# Reshaping a minibinder for a Georgenia STAS domain

The starting design is a 69-residue minibinder that lays its first strand alongside a strand of its target, a STAS domain-containing protein from Georgenia. All structures and binding outcomes here are computed by a model, not measured.

Target sequence: MTHLPQHGLQPGDSAAATRDAVAVLLSNARTRLVVSGRIDRDMDSELAVAVQECVAAGAPVDVDARTVRLMDSAGVVRLRRLAGVLPTRVIQPPDTMRFVLSVTGLDHQLEILDQCPPFPE

Starting binder: PSEDEVEIIITMKFPLAPLRSARYGEGEPVQLYVRVKMTAPKESAEEIVEEVIEAIEEAVEELRRRLRQ

Predicted structure:
């Protein structure tokens, strides 16, 4: 009976490293959109719904990107829509995401924050 | 939401190994979608999100274990 070793994955192979999640925290003053993992076609429907919830709420949005592992063209489409409708800041995007923001020009449509502001400030 | 509260909407997707993915043992992995809507005090919201995500992850891992039996 040896369950423990099977779910004690190596840190690089942990469930956290493979998880994709989207969370929307809606306040009257500011929305925080937390994205973890991959922003790609596999997550597109979840991200589309989350972006629509942000747009419907109408408040400025902080996208917490600290745990994003990668972003592709589907993610760019969703973030461009968001930034085109609402004031949008991106919190501490990792280098891979920052590169995509730069080559797509999206970094000129939103603000990049090097520190995480307290929510919901 | 009131000034003291925030709405929290969490969406997570977990691939389940092809345990019961296809009736004939063929096909793509089963996808489990988890969506949680709740309200929380502003000052606790981020902590609550982390706790709920962790709880969901633990529950999904237990489900995976049971489906592998």
């Amino acid at each position: 009976m040896t369950h423990l070793p099977q779910h004690g994955l190596q840190p690089g192979d942990s469930a956290a490293a493979t998880r994709d999640a989207v969370a929307v925290l809606l306040s009257n003053a500011r929305t925080r959109l937390v994205v973890s993992g991959r922003i790609d076609r596999d997550m597109d429907s979840e991200l589309a719904v989350a972006v629509q919830e942000c747009v419907a709420a109408g408040a400025p949005v902080d996208v917490d990107a600290r745990t994003v592992r990668l972003m592709d063209s589907a993610g760019v489409v969703r973030l461009r829509r968001l930034a085109g409708v609402l004031p949008t800041r991106v919190i501490q995007p990792p280098d891979t995401m920052r590169f995509v923001l730069s080559v797509t020009g999206l970094d000129h449509q939103l603000e990049i924050l090097d520190q995480c502001p307290p929510f919901p400030e | 939401p009131s000034e003291d509260e925030v709405e929290i909407i969490i969406t997570m997707k977990f691939p389940l190994a092809p345990l019961r993915s296809a009736r004939y043992g063929e096909g793509e992995p089963v996808q489990l979608y988890v969506r949680v809507k709740m309200t929380a005090p502003k000052e606790s919201a981020e902590e609550i999100v982390e706790e709920v995500i962790e709880a969901i992850e633990e529950a999904v891992e237990e489900l995976r274990r049971r489906l592998r039996q």

Binder residues E7, I9 and T11 form backbone hydrogen bonds with the target's L26, V24 and V22. The binder's helix lies beside this pairing, with K42 against target P120, V49 against target L25, and E46 and E57 in salt bridges with target R32 and R19. From its second strand, the binder's Y33 and R35 reach the target's helical E46 and E53.

Each mutant is built on, and compared with, the best design so far: the incumbent.

## E7→K

Does E7→K weaken or strengthen the association with the target? It is predicted to strengthen it, and the mutant becomes the incumbent. Lysine keeps glutamate's backbone hydrogen bond and side-chain contact with target L26. The charge reverses, but no new contact explains the gain.

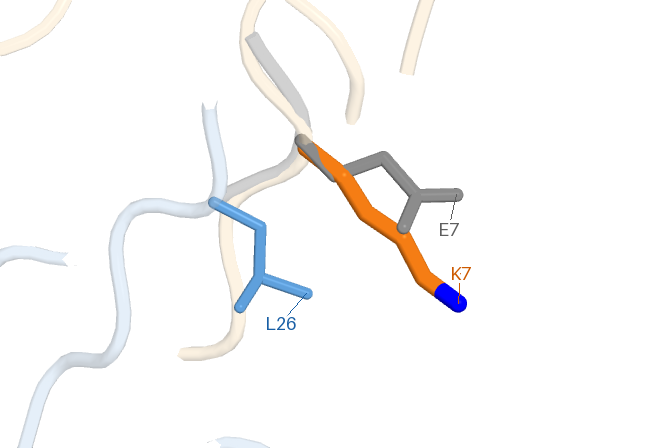
E7→K beside target L26, with the old side chain gray, the new one orange and the target's residues blue. Throughout, dashed lines are the polar contacts of just the one model drawn; a bond that most other predictions lack is treated as absent in the text.

## K13→N

What consequence does K13→N have for binding? Predicted binding becomes weaker. The binder's first-strand K13 hydrogen-bonds to the backbone of target D42 and rests against M43. With asparagine, the model cannot place the binder reliably, perhaps because the shorter, neutral side chain cannot anchor it to that loop.

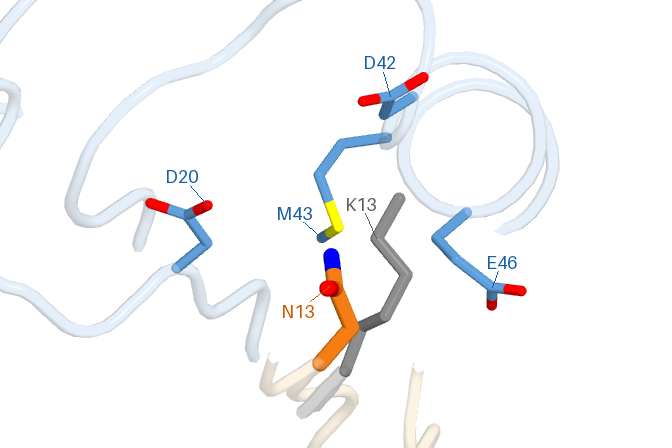
K13→N with target D20, D42, M43 and E46.

## K13→S

How would K13→S change the interaction? The model expects it to weaken. Serine only grazes target D20, M43 and E46, and the hydrogen bond to D42 is gone. Polarity alone seems insufficient here without lysine's reach or charge, so K13 stays.

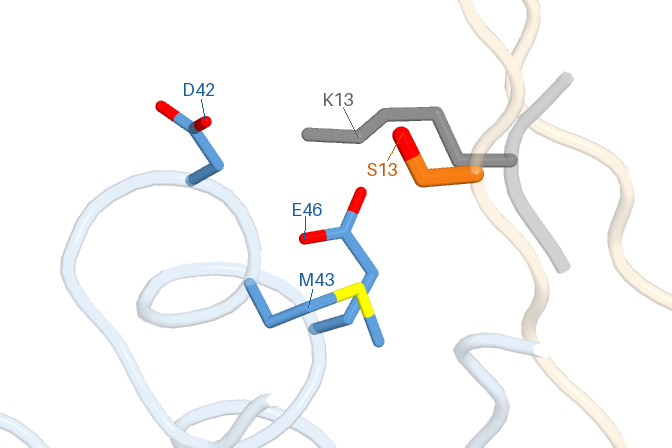
K13→S with target D42, M43 and E46.

## E5→G and M12→D

Plainly, do E5→G and M12→D help or harm? They harm predicted binding badly. In the binder's first strand, E5 brushes target L26 and M12 sits against A21; the mutant has no dependable pose. Glycine may loosen the strand, and aspartate puts a charge where a nonpolar contact was, but their effects cannot be separated.

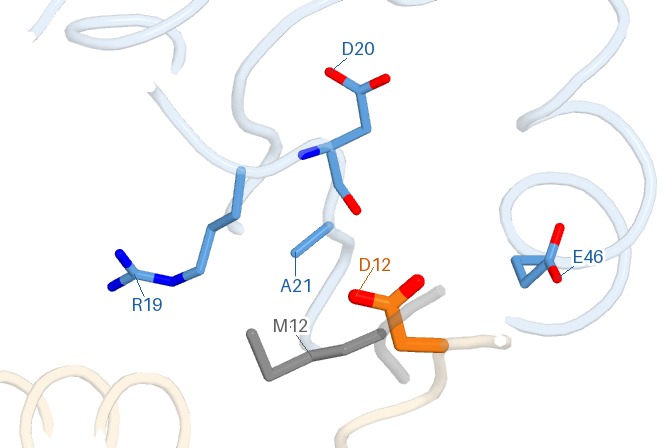
M12→D with target R19, D20, A21 and E46.

## S2→G and K42→A

Is the mutant with S2→G and K42→A at least as good as the incumbent? Yes, it is predicted to surpass it, and both swaps carry forward. Glycine gives up the binder loop's faint contact with target N28, while alanine in the helix still meets P120, as lysine did. A small nonpolar group may suit the proline ring, though neither swap is tested alone.

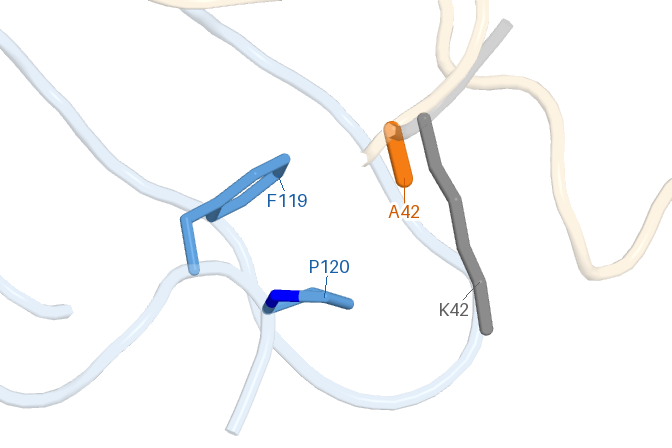
K42→A with target F119 and P120.

## I10→A and K13→A

Do I10→A and K13→A weaken or strengthen the association? They weaken it sharply in the prediction. The binder's I10 only skims target V22 and A23, and A10 settles against A23. A13 gains a backbone bond to target D20 but loses lysine's contacts with D42, M43 and E46.

The binder shifts: its T11 and R35 gain polar contacts with target E46, while its helix loses contacts with target L25 and R19. Losing K13 probably contributes, given the earlier swaps there, but I10→A may also matter.

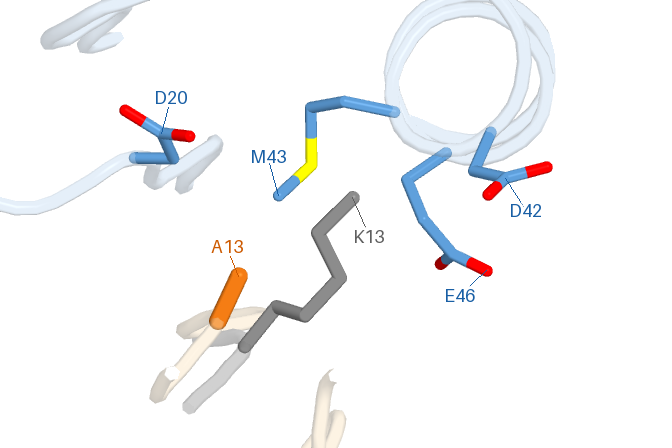
K13→A with target D20, D42, M43 and E46.

## I10→Y and T11→K

What do I10→Y and T11→K mean for binding? It is predicted to become much weaker. Binder T11 pairs with target V22 and touches target E46, next to I10's light contacts, and the mutant yields no trustworthy pose. Both original residues are β-branched and favor strands, so larger, unbranched-at-the-base replacements may disturb the pairing.

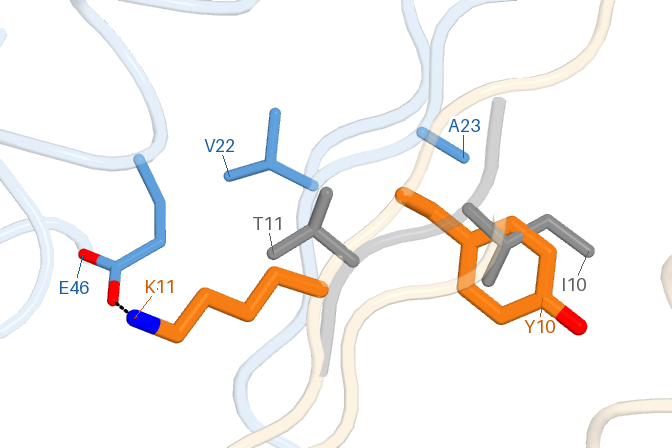
T11→K and I10→Y with target V22, A23 and E46.

## A45→L

How would A45→L change the interaction? It would weaken it greatly, according to the model. Alanine in the binder's helix sits lightly by target L25 and F119. Leucine presses against F119, and the pose moves. The binder's V6 and I8 gain contact with L25, but its E46 loses the salt bridge to R32 and its K13 the hydrogen bond to D42. The likely reading is that leucine is too bulky for this spot.

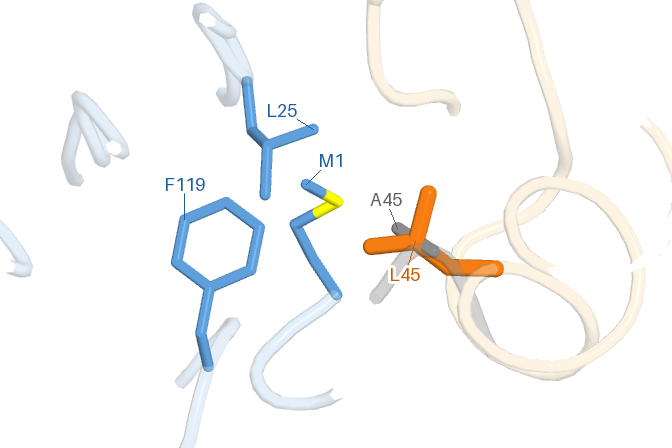
A45→L with target M1, L25 and F119.

## I8→T

Does I8→T help or harm? It harms predicted binding. The binder's first-strand isoleucine makes only glancing contact with target V24 and L25, whereas threonine sits more firmly against L25. That extra contact does not explain a loss, though a hydroxyl may be unwelcome in these nonpolar surroundings.

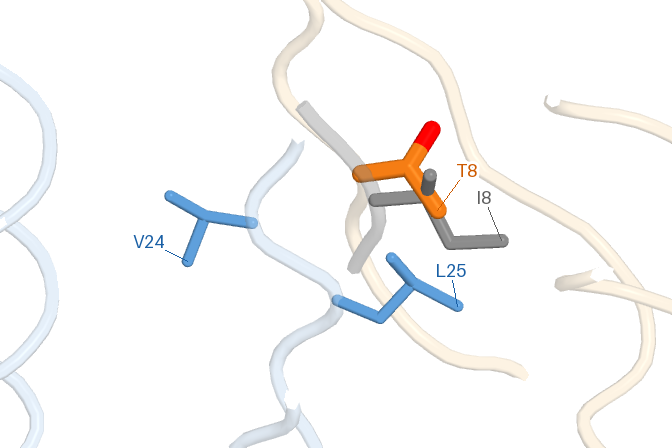
I8→T with target V24 and L25.

## I53→M

Does I53→M clear the bar set by the incumbent? Yes, it is predicted to do better, and it takes over. In the binder's helix, isoleucine touches target R19; methionine keeps that contact and also reaches A21. Binder K13 gains a backbone bond with target D20 too. A longer, flexible side chain plausibly fills this space better.

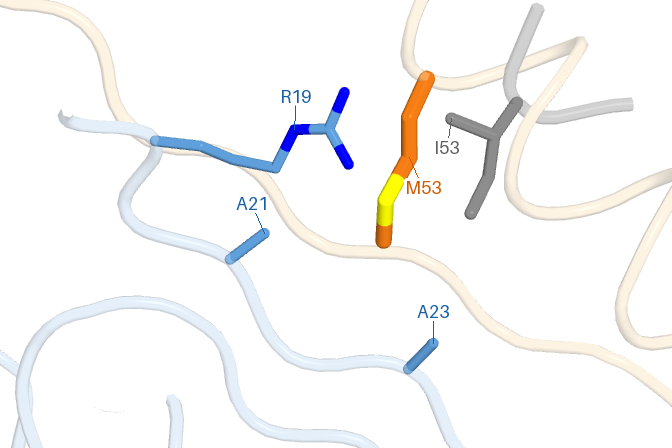
I53→M with target R19, A21 and A23.

## K7→Q and I8→V

Do K7→Q and I8→V weaken or strengthen the association? Neither, by the model's estimate, so the incumbent stays. Glutamine retains the contacts with target L26, and valine brushes V24 and L25 just as isoleucine does. The hydrogen bond to target D42's backbone passes from binder K13 to Y33, among other rearrangements. Preserving the strand pairing and a nonpolar position 8 may be enough.

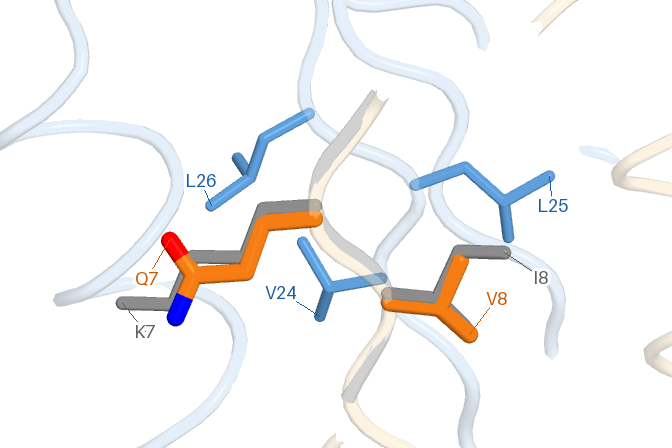
K7→Q and I8→V with target V24, L25 and L26.

## K7→E and I9→R

What consequence do K7→E and I9→R have? Essentially none for predicted binding, and neither is kept. Both positions hold their backbone bonds, to target L26 and V24, and arginine adds a salt bridge to target E53, which isoleucine merely touches. Elsewhere, binder M12 loses target A21, and K13 trades its D42 hydrogen bond for a salt bridge with D40. Gains may offset losses, including the return to E7.

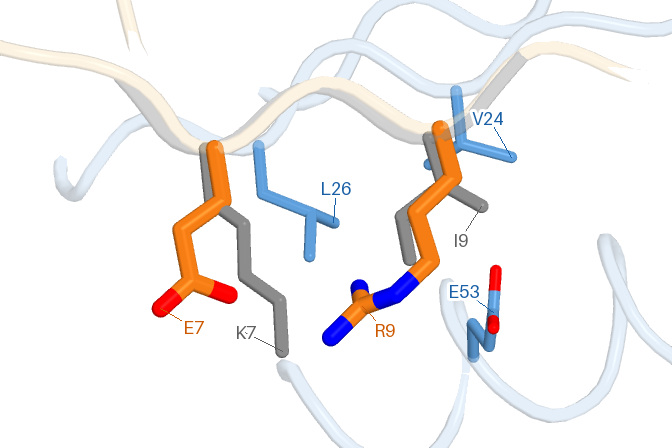
I9→R and K7→E with target V24, L26 and E53.

## V6→A and P15→K

How would V6→A and P15→K change the interaction? They are expected to strengthen it, making this mutant the incumbent. Alanine keeps only F119 of valine's target partners L26, S27 and F119, and binder A45 now rests against F119 as well. At the strand's other end, P15 has no lasting target contact, while lysine forms a salt bridge with target D42. That charge pairing is an appealing explanation, but the swaps come together.

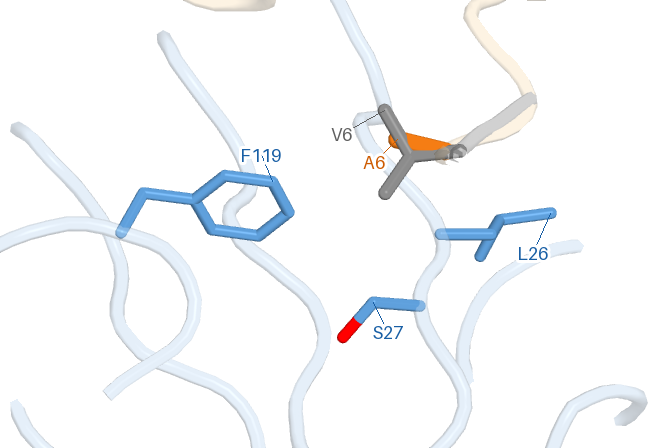
V6→A with target L26, S27 and F119.

## E3→P and S21→A

Do E3→P and S21→A help or harm? Neither, really, in the prediction, and they are dropped. Both lie in binder loops. Position 3 grazes target N28 either way, and position 21 holds no target contact before or after.

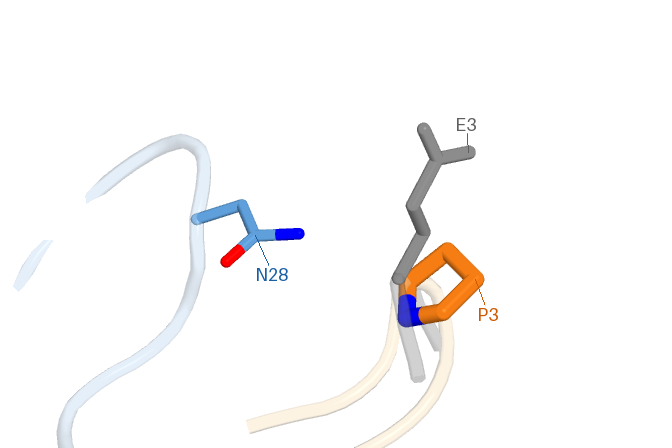
E3→P with target N28.

## K37→E

Is K37→E at least as good as the incumbent? Yes, it is predicted to match it, without displacing it. Neither residue at this spot in the binder's second strand engages the target, which probably makes the charge reversal harmless.

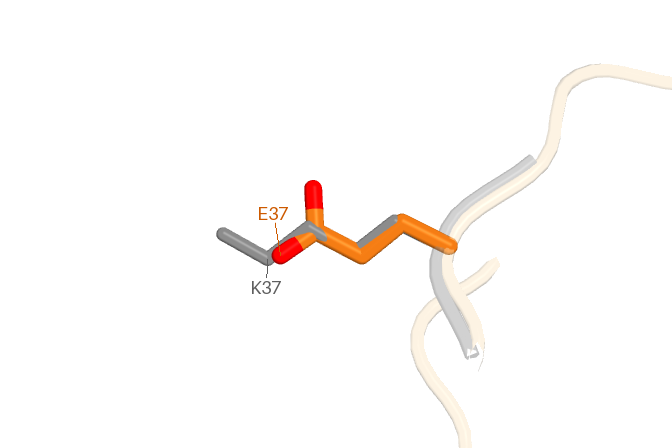
K37→E, with no target residue close enough to draw.

## E46→S

Does E46→S weaken or strengthen the association? The model says it weakens it. The binder's helical E46 forms a salt bridge with target R32 and lies against F119, though it also sits near the like-charged D64. Serine only skims L25, R32 and F119. The salt bridge and packing seem to be worth more than relief from that repulsion.

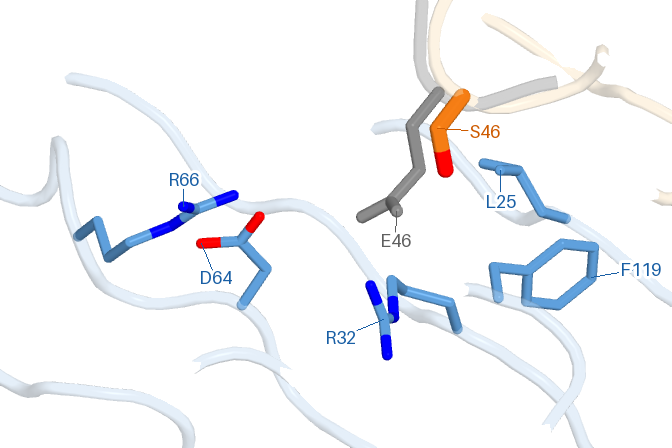
E46→S with target L25, R32, D64, R66 and F119.

## E3→P and S44→R

What follows from E3→P with S44→R? Predicted binding is about unchanged, so the incumbent stands. Proline again brushes target N28, as glutamate does. Position 44 of the binder's helix makes no sustained target contact, even with arginine's reach.

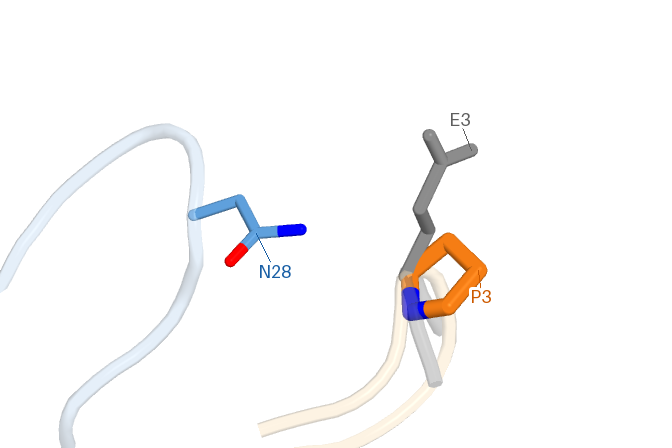
E3→P with target N28.

## D4→N and Y24→L

How would D4→N and Y24→L change the interaction? They likely wouldn't, the model suggests, and neither is adopted. These binder loop positions have no regular target partner with either the old or the new side chains.

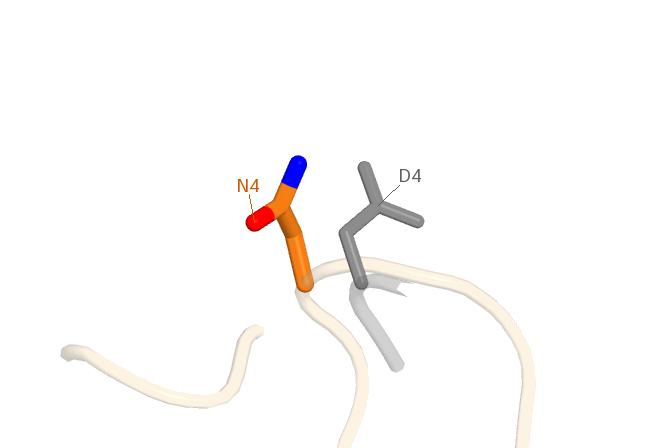
D4→N, with no target residue near enough to show.

## E57→R

Does E57→R help or harm? It does great harm to predicted binding. The binder's helical E57 forms a salt bridge with target R19, whereas arginine scarcely meets T18 and R19. Binder M12, E50 and M53 all lose their hold on R19 too. Like-charge repulsion probably pushes R19 away from that whole cluster.

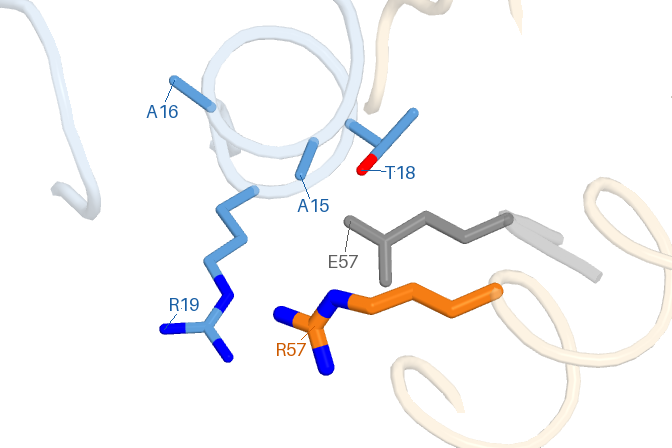
E57→R with target A15, A16, T18 and R19.

## The resulting design

The best design carries S2→G, V6→A, E7→K, P15→K, K42→A and I53→M. It is predicted to bind far better than the start, with a confidently modelled interface.

Final binder: PGEDEAKIIITMKFKLAPLRSARYGEGEPVQLYVRVKMTAPAESAEEIVEEVMEAIEEAVEELRRRLRQ

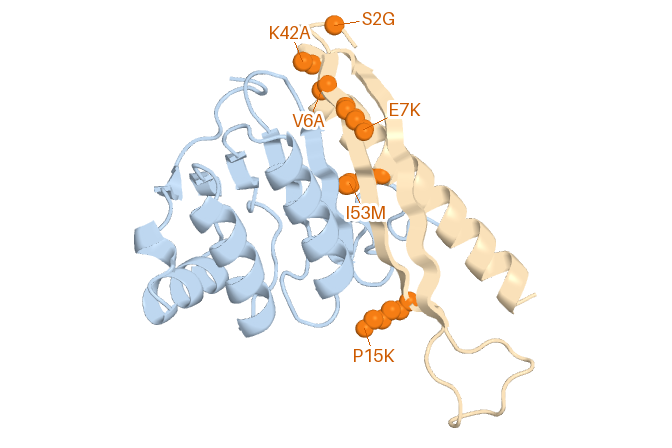
The whole final complex, with the target pale blue, the binder pale orange and side chains that differ from the start as orange spheres.

## What this target wants

The predictions favor a binder strand that pairs through positions 7, 9, 11 and 13 with target L26, V24, V22 and D20. Side chains at 7 and 9 appear to have some latitude. Position 8 does best with a nonpolar residue, and I10, T11 and M12 are safest left alone, although they are only changed in double swaps. Lysine at 13 is favored for reaching the target's D42 and M43, and K15 adds another positive charge there.

On the binder's helix, the predictions favor acids facing the target's arginines: E46 for R32, and E50 and E57 for R19. Flexible M53 suits target R19 and A21, and V49 covers L25. The best design uses alanines at 6, 42 and 45 around target F119 and P120.

The model argues against bulk at 45, a positive charge at 57, a hydroxyl at 8, and short side chains at 13 or 46. Swaps at binder positions 3, 4, 21, 24, 37 and 44, which have little or no target contact, bring no predicted gain.